# Designing a minibinder against an aryl-sulfate sulfotransferase

The surface covered by the binder is mostly helical, with hydrophobic and aromatic side chains set among charged ones. It belongs to an aryl-sulfate sulfotransferase from an Alphaproteobacteria bacterium, and the sequence shown may be a single domain.

Target: MPGPIKRSVTLSGHRTSISLEADFWAALQDIAAKQQQSVSTLITEIDRQRSLGDDQTPGLSSAIRLFVLHYYRNRVEDHSQDPDRQFMRNDQGN

Starting binder, 71 residues: MVEVEFRSEKGRVYRYRVDEKEADRLRNIFYIAAIMQRLSAPALWRDGKLVSFMLRLDDDLYVVRFRELPQ

Computed backbone of the complex, before any changes:
Amino acid sequence: MPGPIKRSVTLSGHRTSISLEADFWAALQDIAAKQQQSVSTLITEIDRQRSLGDDQTPGLSSAIRLFVLHYYRNRVEDHSQDPDRQFMRNDQGN
Amino acid sequence: MVEVEFRSEKGRVYRYRVDEKEADRLRNIFYIAAIMQRLSAPALWRDGKLVSFMLRLDDDLYVVRFRELPQ
Repeated sequence: MPGPIKRSVTLSGHRTSISLEADFWAALQDIAAKQQQSVSTLITEIDRQRSLGDDQTPGLSSAIRLFVLHYYRNRVEDHSQDPDRQFMRNDQGN
Repeated sequence: MVEVEFRSEKGRVYRYRVDEKEADRLRNIFYIAAIMQRLSAPALWRDGKLVSFMLRLDDDLYVVRFRELPQ
């Protein structure tokens, strides 16, 4: 199982080191492309939203992983969060 | 095809279908997170593939399941 990969990213003019597993880097690139953003723009937004509290806020890598998890949980058939969406047509016998 | 389901104790359900390659990617992503949360011990495996495990998101506890569907 591959471990986290450390990469430097420029956020608002400041370089920040981020460690994420390869699958998370690939996911982040895919999400950014689908949202027509660069990876660094997406990370900047995640960083902005997470750090509104105190110094005990979870680290940026953790915030990015959480963003990716939310994205994939919520995403597919993209509309499945509304459970009545497609199954209300229902009457299929089997 | 593989059905992926997230079912929480609070009653939220997310369910969708992906092909086998995407299912393996999702297994990796979500299971890495479960390990980091120290929730991987109750995971179920069948034939070397991850079938279900627990994961915390948004202060809610989910059972994540991967179920192979008939072609």

All structures and binding effects here are computational predictions, not measurements. Each variant is made from, and compared with, the template, meaning the best design so far. Mutations are always in the binder.

## Ile29Arg and Leu57Val

Introduce Ile29Arg with Leu57Val and what you get is a large predicted decline in binding. In the template, helical Ile29 rests on target Phe24 and Tyr72, while Leu57, on a strand, meets target Leu69, His70 and Arg73. The variant cannot be placed reliably. Burying a charge or shortening the leucine could each be costly, but their effects cannot be separated.

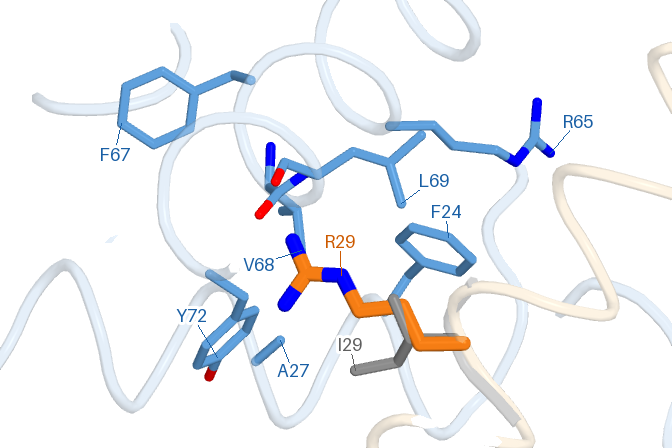
Ile29Arg near target Phe24, Leu69 and Tyr72, laid onto the template's pose, with the old side chain gray, the new one orange and target residues blue. Dashes in these pictures mark polar contacts in a single prediction; the text counts only contacts that most of the models share.

## Arg25Tyr

With Arg25Tyr in place, predicted binding is far weaker than for the template. Arg25, on the binder's helix, hydrogen-bonds to target Tyr72. The variant has no dependable binding pose, so we can only infer that a rigid, neutral ring substitutes poorly for arginine's reach and charge.

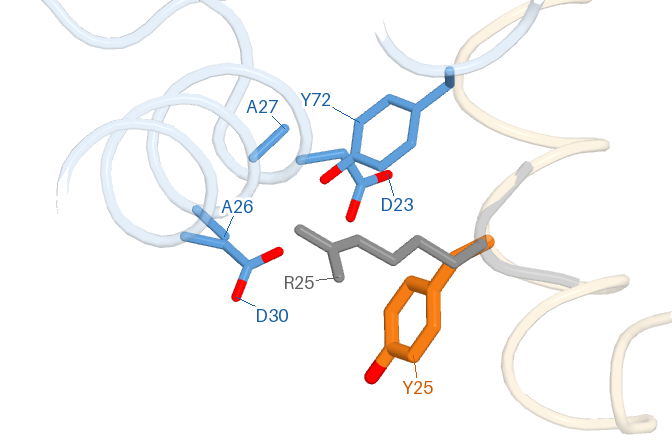
Arg25Tyr, laid onto the template's pose, near target Asp23, Asp30 and Tyr72.

## Asn28Val

Provided Asn28Val is present, the binder's hold is expected to loosen greatly. Helical Asn28 only grazes target Asp23, and the variant's placement is uncertain. So slight a contact does not explain the loss, although valine generally suits helices poorly.

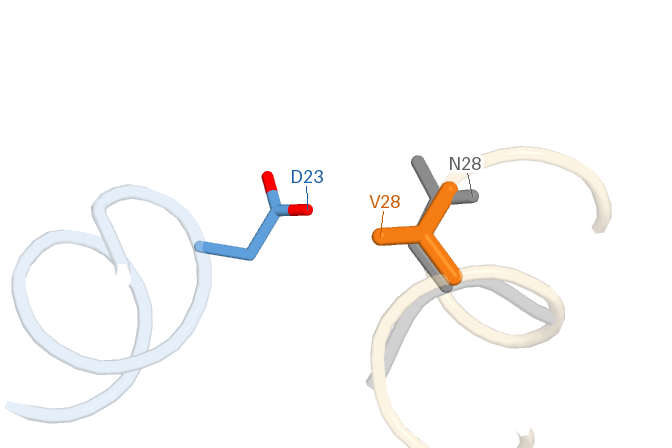
Asn28Val beside target Asp23, laid onto the template's pose.

## Phe6Asp

Consider Phe6Asp. Relative to the template, predicted affinity is sharply lowered. Phe6, on the binder's first strand, lies against target Arg73. Aspartate might seem a natural partner for arginine, yet no convincing complex emerges. The position probably needs a broad nonpolar surface more than an opposite charge.

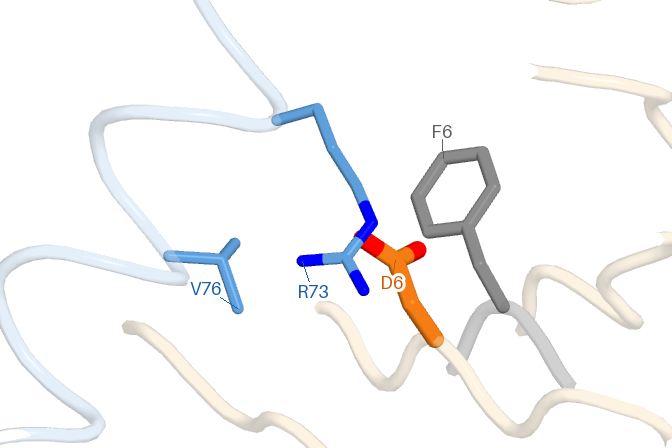
Phe6Asp with target Arg73 and Val76.

## Phe6Trp

The predicted outcome of Phe6Trp is a gain of affinity. The larger ring keeps target Arg73 and also reaches Leu69 and Tyr72, plausibly filling the space better.

Other contacts shift too. Binder Tyr16 settles against target Tyr72, and binder Asn28 hydrogen-bonds to target Asp23. On the other hand, binder Ile29 loses target Tyr72, binder Phe30 loses target Arg73, and binder Glu22 approaches the like-charged target Asp30. This variant becomes the template.

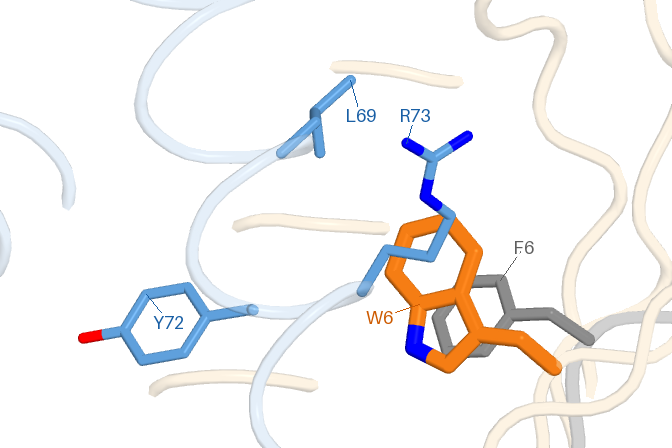
Phe6Trp with target Leu69, Tyr72 and Arg73.

## Leu57Asn

For Leu57Asn, computed binding is lower. Asparagine still touches target Leu69 and His70, and it hydrogen-bonds to Arg73 and the backbone of Leu66. However, binder Trp6 loses target Tyr72, and binder Asn28 leaves target Asp23. New hydrogen bonds need not be a net gain: here they may not repay the burial of a polar group in place of leucine.

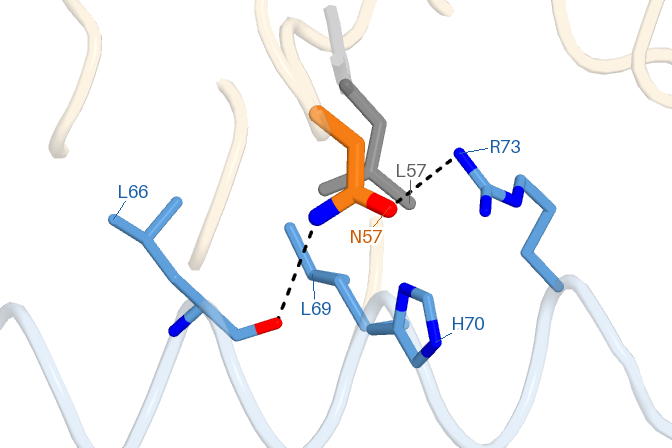
Leu57Asn with target Leu66, Leu69, His70 and Arg73.

## Met36Leu

Introduce Met36Leu and predicted binding improves. Both side chains extend from the binder's helix onto target Arg65, while binder Asn28 and Tyr31 lose target Asp23 and Met1, respectively. These contacts do not explain the gain, though the less flexible leucine may cost less to immobilize. Leu36 joins the template.

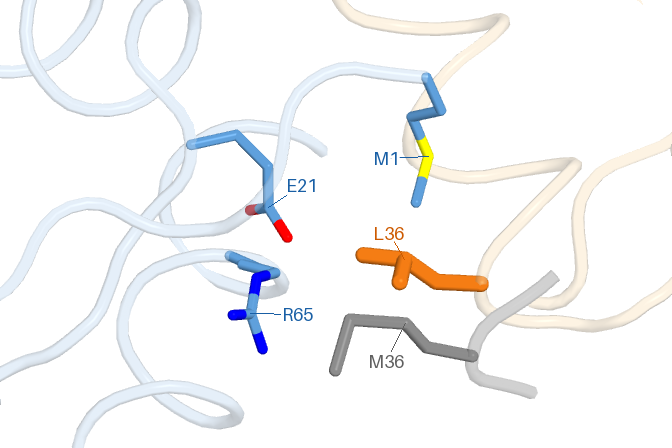
Met36Leu with target Met1, Glu21 and Arg65.

## Ile35Phe and Phe66Leu

With Ile35Phe and Phe66Leu in place, modelled binding is stronger. Helical position 35 touches target Met1 before and after, and aromatic rings generally pair well with methionine. Position 66, on a strand, has no lasting target contact in either form.

Binder Arg25 and Asn28 gain contact with target Ala26 and Asp23, respectively, while binder Tyr14 loses target Asn74. Neither mutation can be credited alone, and both enter the template.

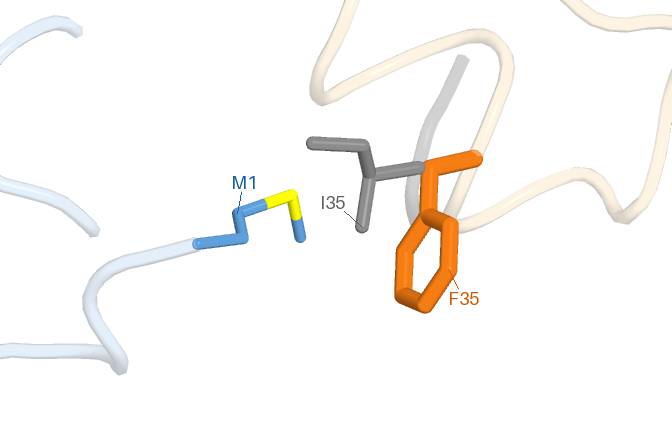
Ile35Phe beside target Met1.

## Arg12Lys

Provided Arg12Lys is present, the binder's hold is expected to stay about the same. Neither side chain at this strand position engages the target consistently, and the positive charge is preserved. The template keeps Arg12.

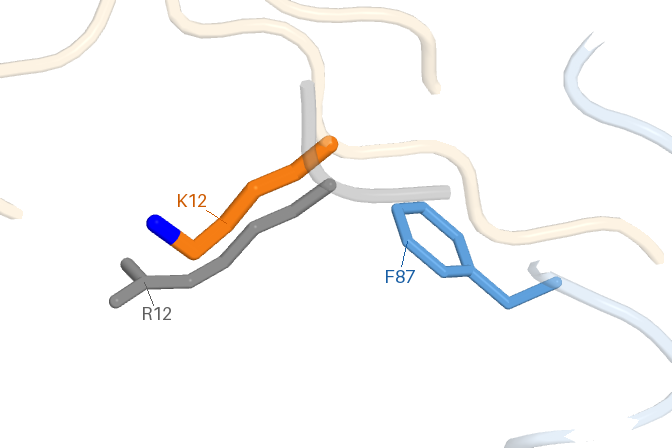
Arg12Lys with target Phe87.

## Trp6Phe

Consider the reversal Trp6Phe. Predicted affinity is neither appreciably raised nor lowered. Phenylalanine gives up target Leu69 but retains Tyr72 and Arg73, whereas in the starting binder it reached only Arg73. Tryptophan's earlier advantage therefore seems to depend on the rest of the binder. Trp6 stays.

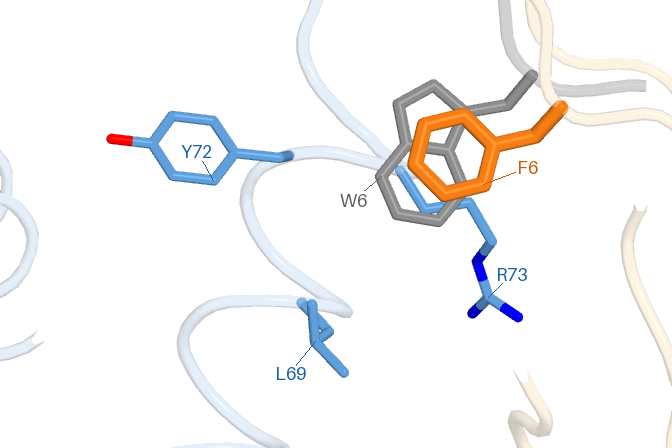
Trp6Phe with target Leu69, Tyr72 and Arg73.

## Glu22Gln

The predicted outcome of Glu22Gln is essentially no change in affinity. In this template, helical Glu22 forms a salt bridge with target Arg75. Neutral glutamine merely brushes Lys34, Tyr72 and Arg75 of the target. The bridge apparently adds little, perhaps because water competes for both charges. Glu22 is retained.

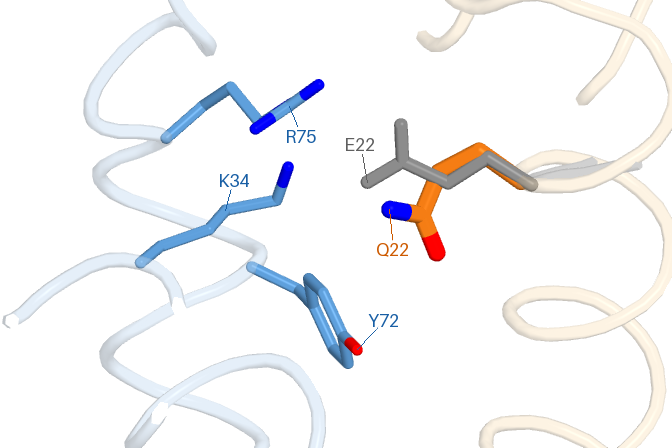
Glu22Gln near target Lys34, Tyr72 and Arg75, with the old binder laid onto the new pose.

## Leu36Ala

For Leu36Ala, computed binding is lower. Leucine leans on target Arg65, but alanine makes no sustained contact. Since methionine also reaches Arg65, the position seems to need a nonpolar side chain long enough to get there.

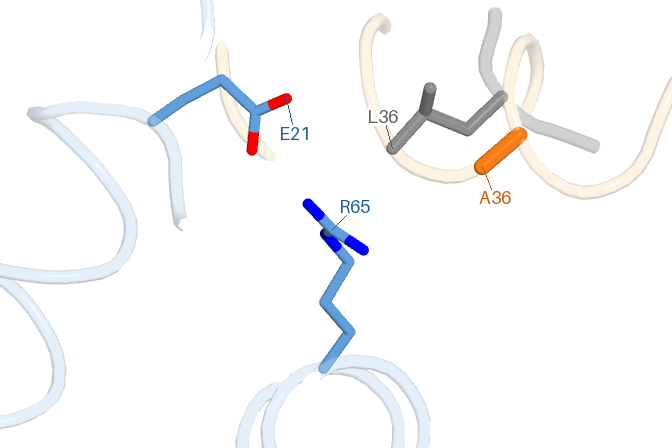
Leu36Ala with target Glu21 and Arg65.

## Ile32Lys

Introduce Ile32Lys and predicted binding declines. Helical Ile32 nestles against target Met1, Glu21 and Phe24. Lysine retains only Glu21, with no salt bridge despite the opposite charges, and binder Arg25 loses target Ala26. Hydrophobic coverage probably matters more here than charge matching.

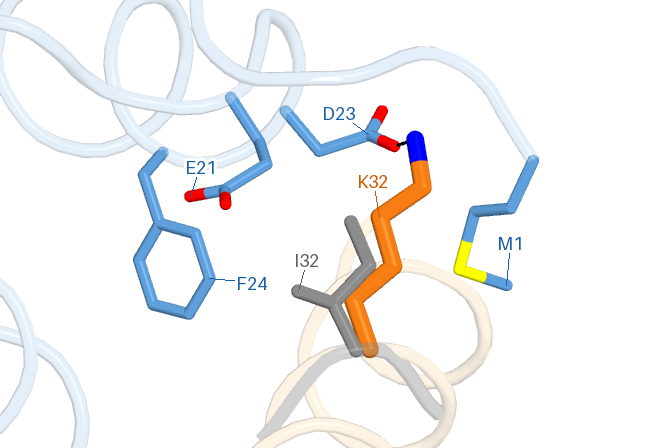
Ile32Lys with target Met1, Glu21, Asp23 and Phe24.

## Tyr62Phe

With Tyr62Phe in place, modelled binding is about the same as for the template. Tyr62, on a strand, both lies against target Arg73 and hydrogen-bonds to it. Phenylalanine preserves only the ring contact, suggesting that the hydroxyl is dispensable. The template keeps Tyr62.

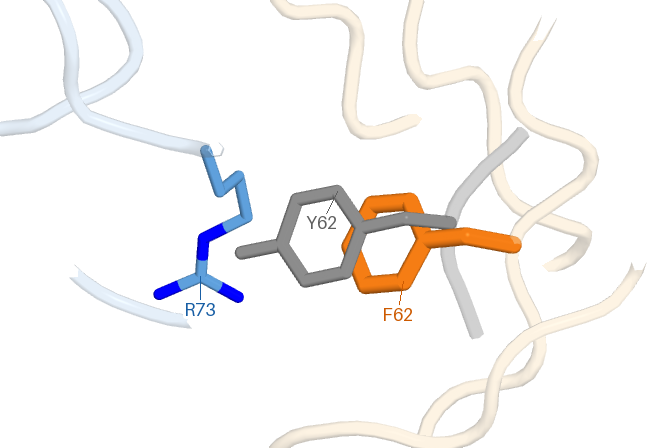
Tyr62Phe beside target Arg73.

## Arg17Lys

Provided Arg17Lys is present, the binder's hold is expected to remain much as it is. The backbone of Arg17, on a strand, hydrogen-bonds to target Glu77, whereas lysine has no persistent contact. This peripheral bond seems to contribute little. Arg17 stays.

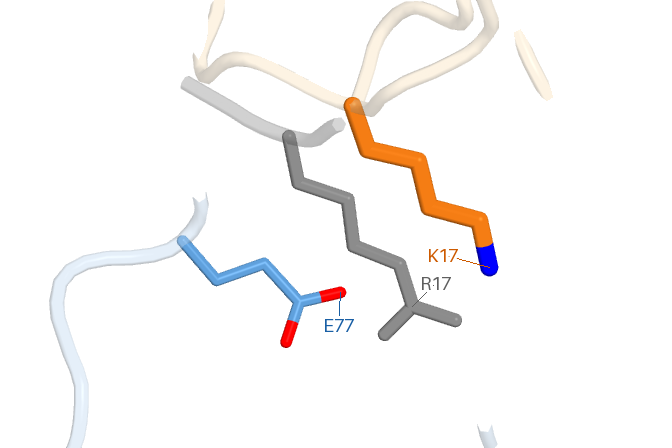
Arg17Lys near target Glu77.

## Tyr14Gly

Consider Tyr14Gly. Predicted affinity is about level with the template's. Removing this strand side chain gives up contact with target Arg73 and leaves only a faint touch on Val76, while binder Arg25 gains target Asp23. Binder Trp6, Leu57, Asp58 and Tyr62 also engage that arginine, which may make Tyr14 redundant. The mutation is not carried forward.

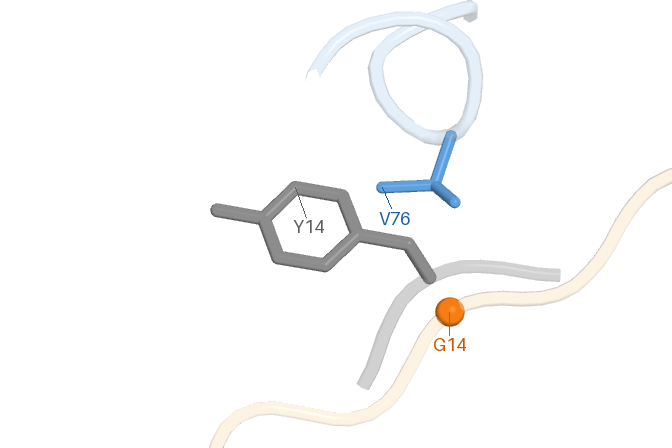
Tyr14Gly near target Val76, with the old binder laid onto the new pose.

## What this target wants from a binder

The best design carries Phe6Trp, Ile35Phe, Met36Leu and Phe66Leu. Its interface is modelled with confidence, and its predicted binding is far better than the starting binder's.

Final binder: MVEVEWRSEKGRVYRYRVDEKEADRLRNIFYIAAFLQRLSAPALWRDGKLVSFMLRLDDDLYVVRLRELPQ

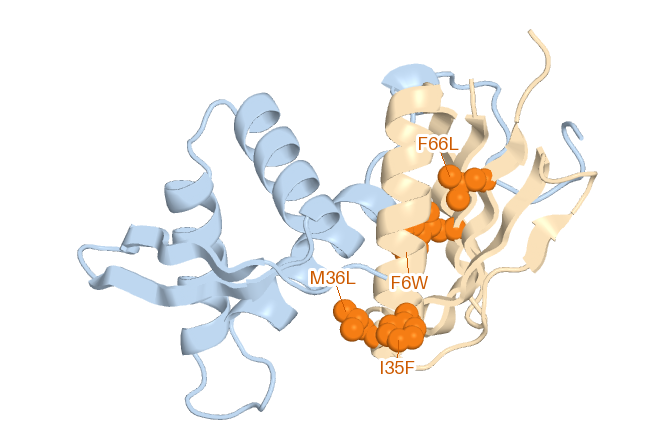
The final complex, with the target pale blue, the binder pale orange and side chains that differ from the start as orange spheres.

Around target Leu69, His70, Tyr72 and Arg73, the predictions favor an aromatic residue at binder position 6 and leucine at 57. Binder Tyr16, Leu26, Phe30, Ala33 and Asp58 complete this patch, the last through a salt bridge to target Arg73, though none is varied here.

Along the binder's helix, they favor nonpolar side chains: isoleucine at 32 against target Met1 and Phe24, and leucine at 36 against target Arg65. Binder Ile29 and Phe35 fit this pattern, but each is tested only alongside another mutation. Binder Arg25, which ends up paired with target Asp30, and Asn28 are worth keeping, although each has been compared with just one alternative.

Binder positions 12, 14, 17, 22 and 62 tolerate the single changes tried. The predictions argue against shrinking position 36 to alanine, and against trading hydrophobic contact at 6, 32 or 57 for a charged or polar group, even when the target offers a seemingly suitable partner nearby.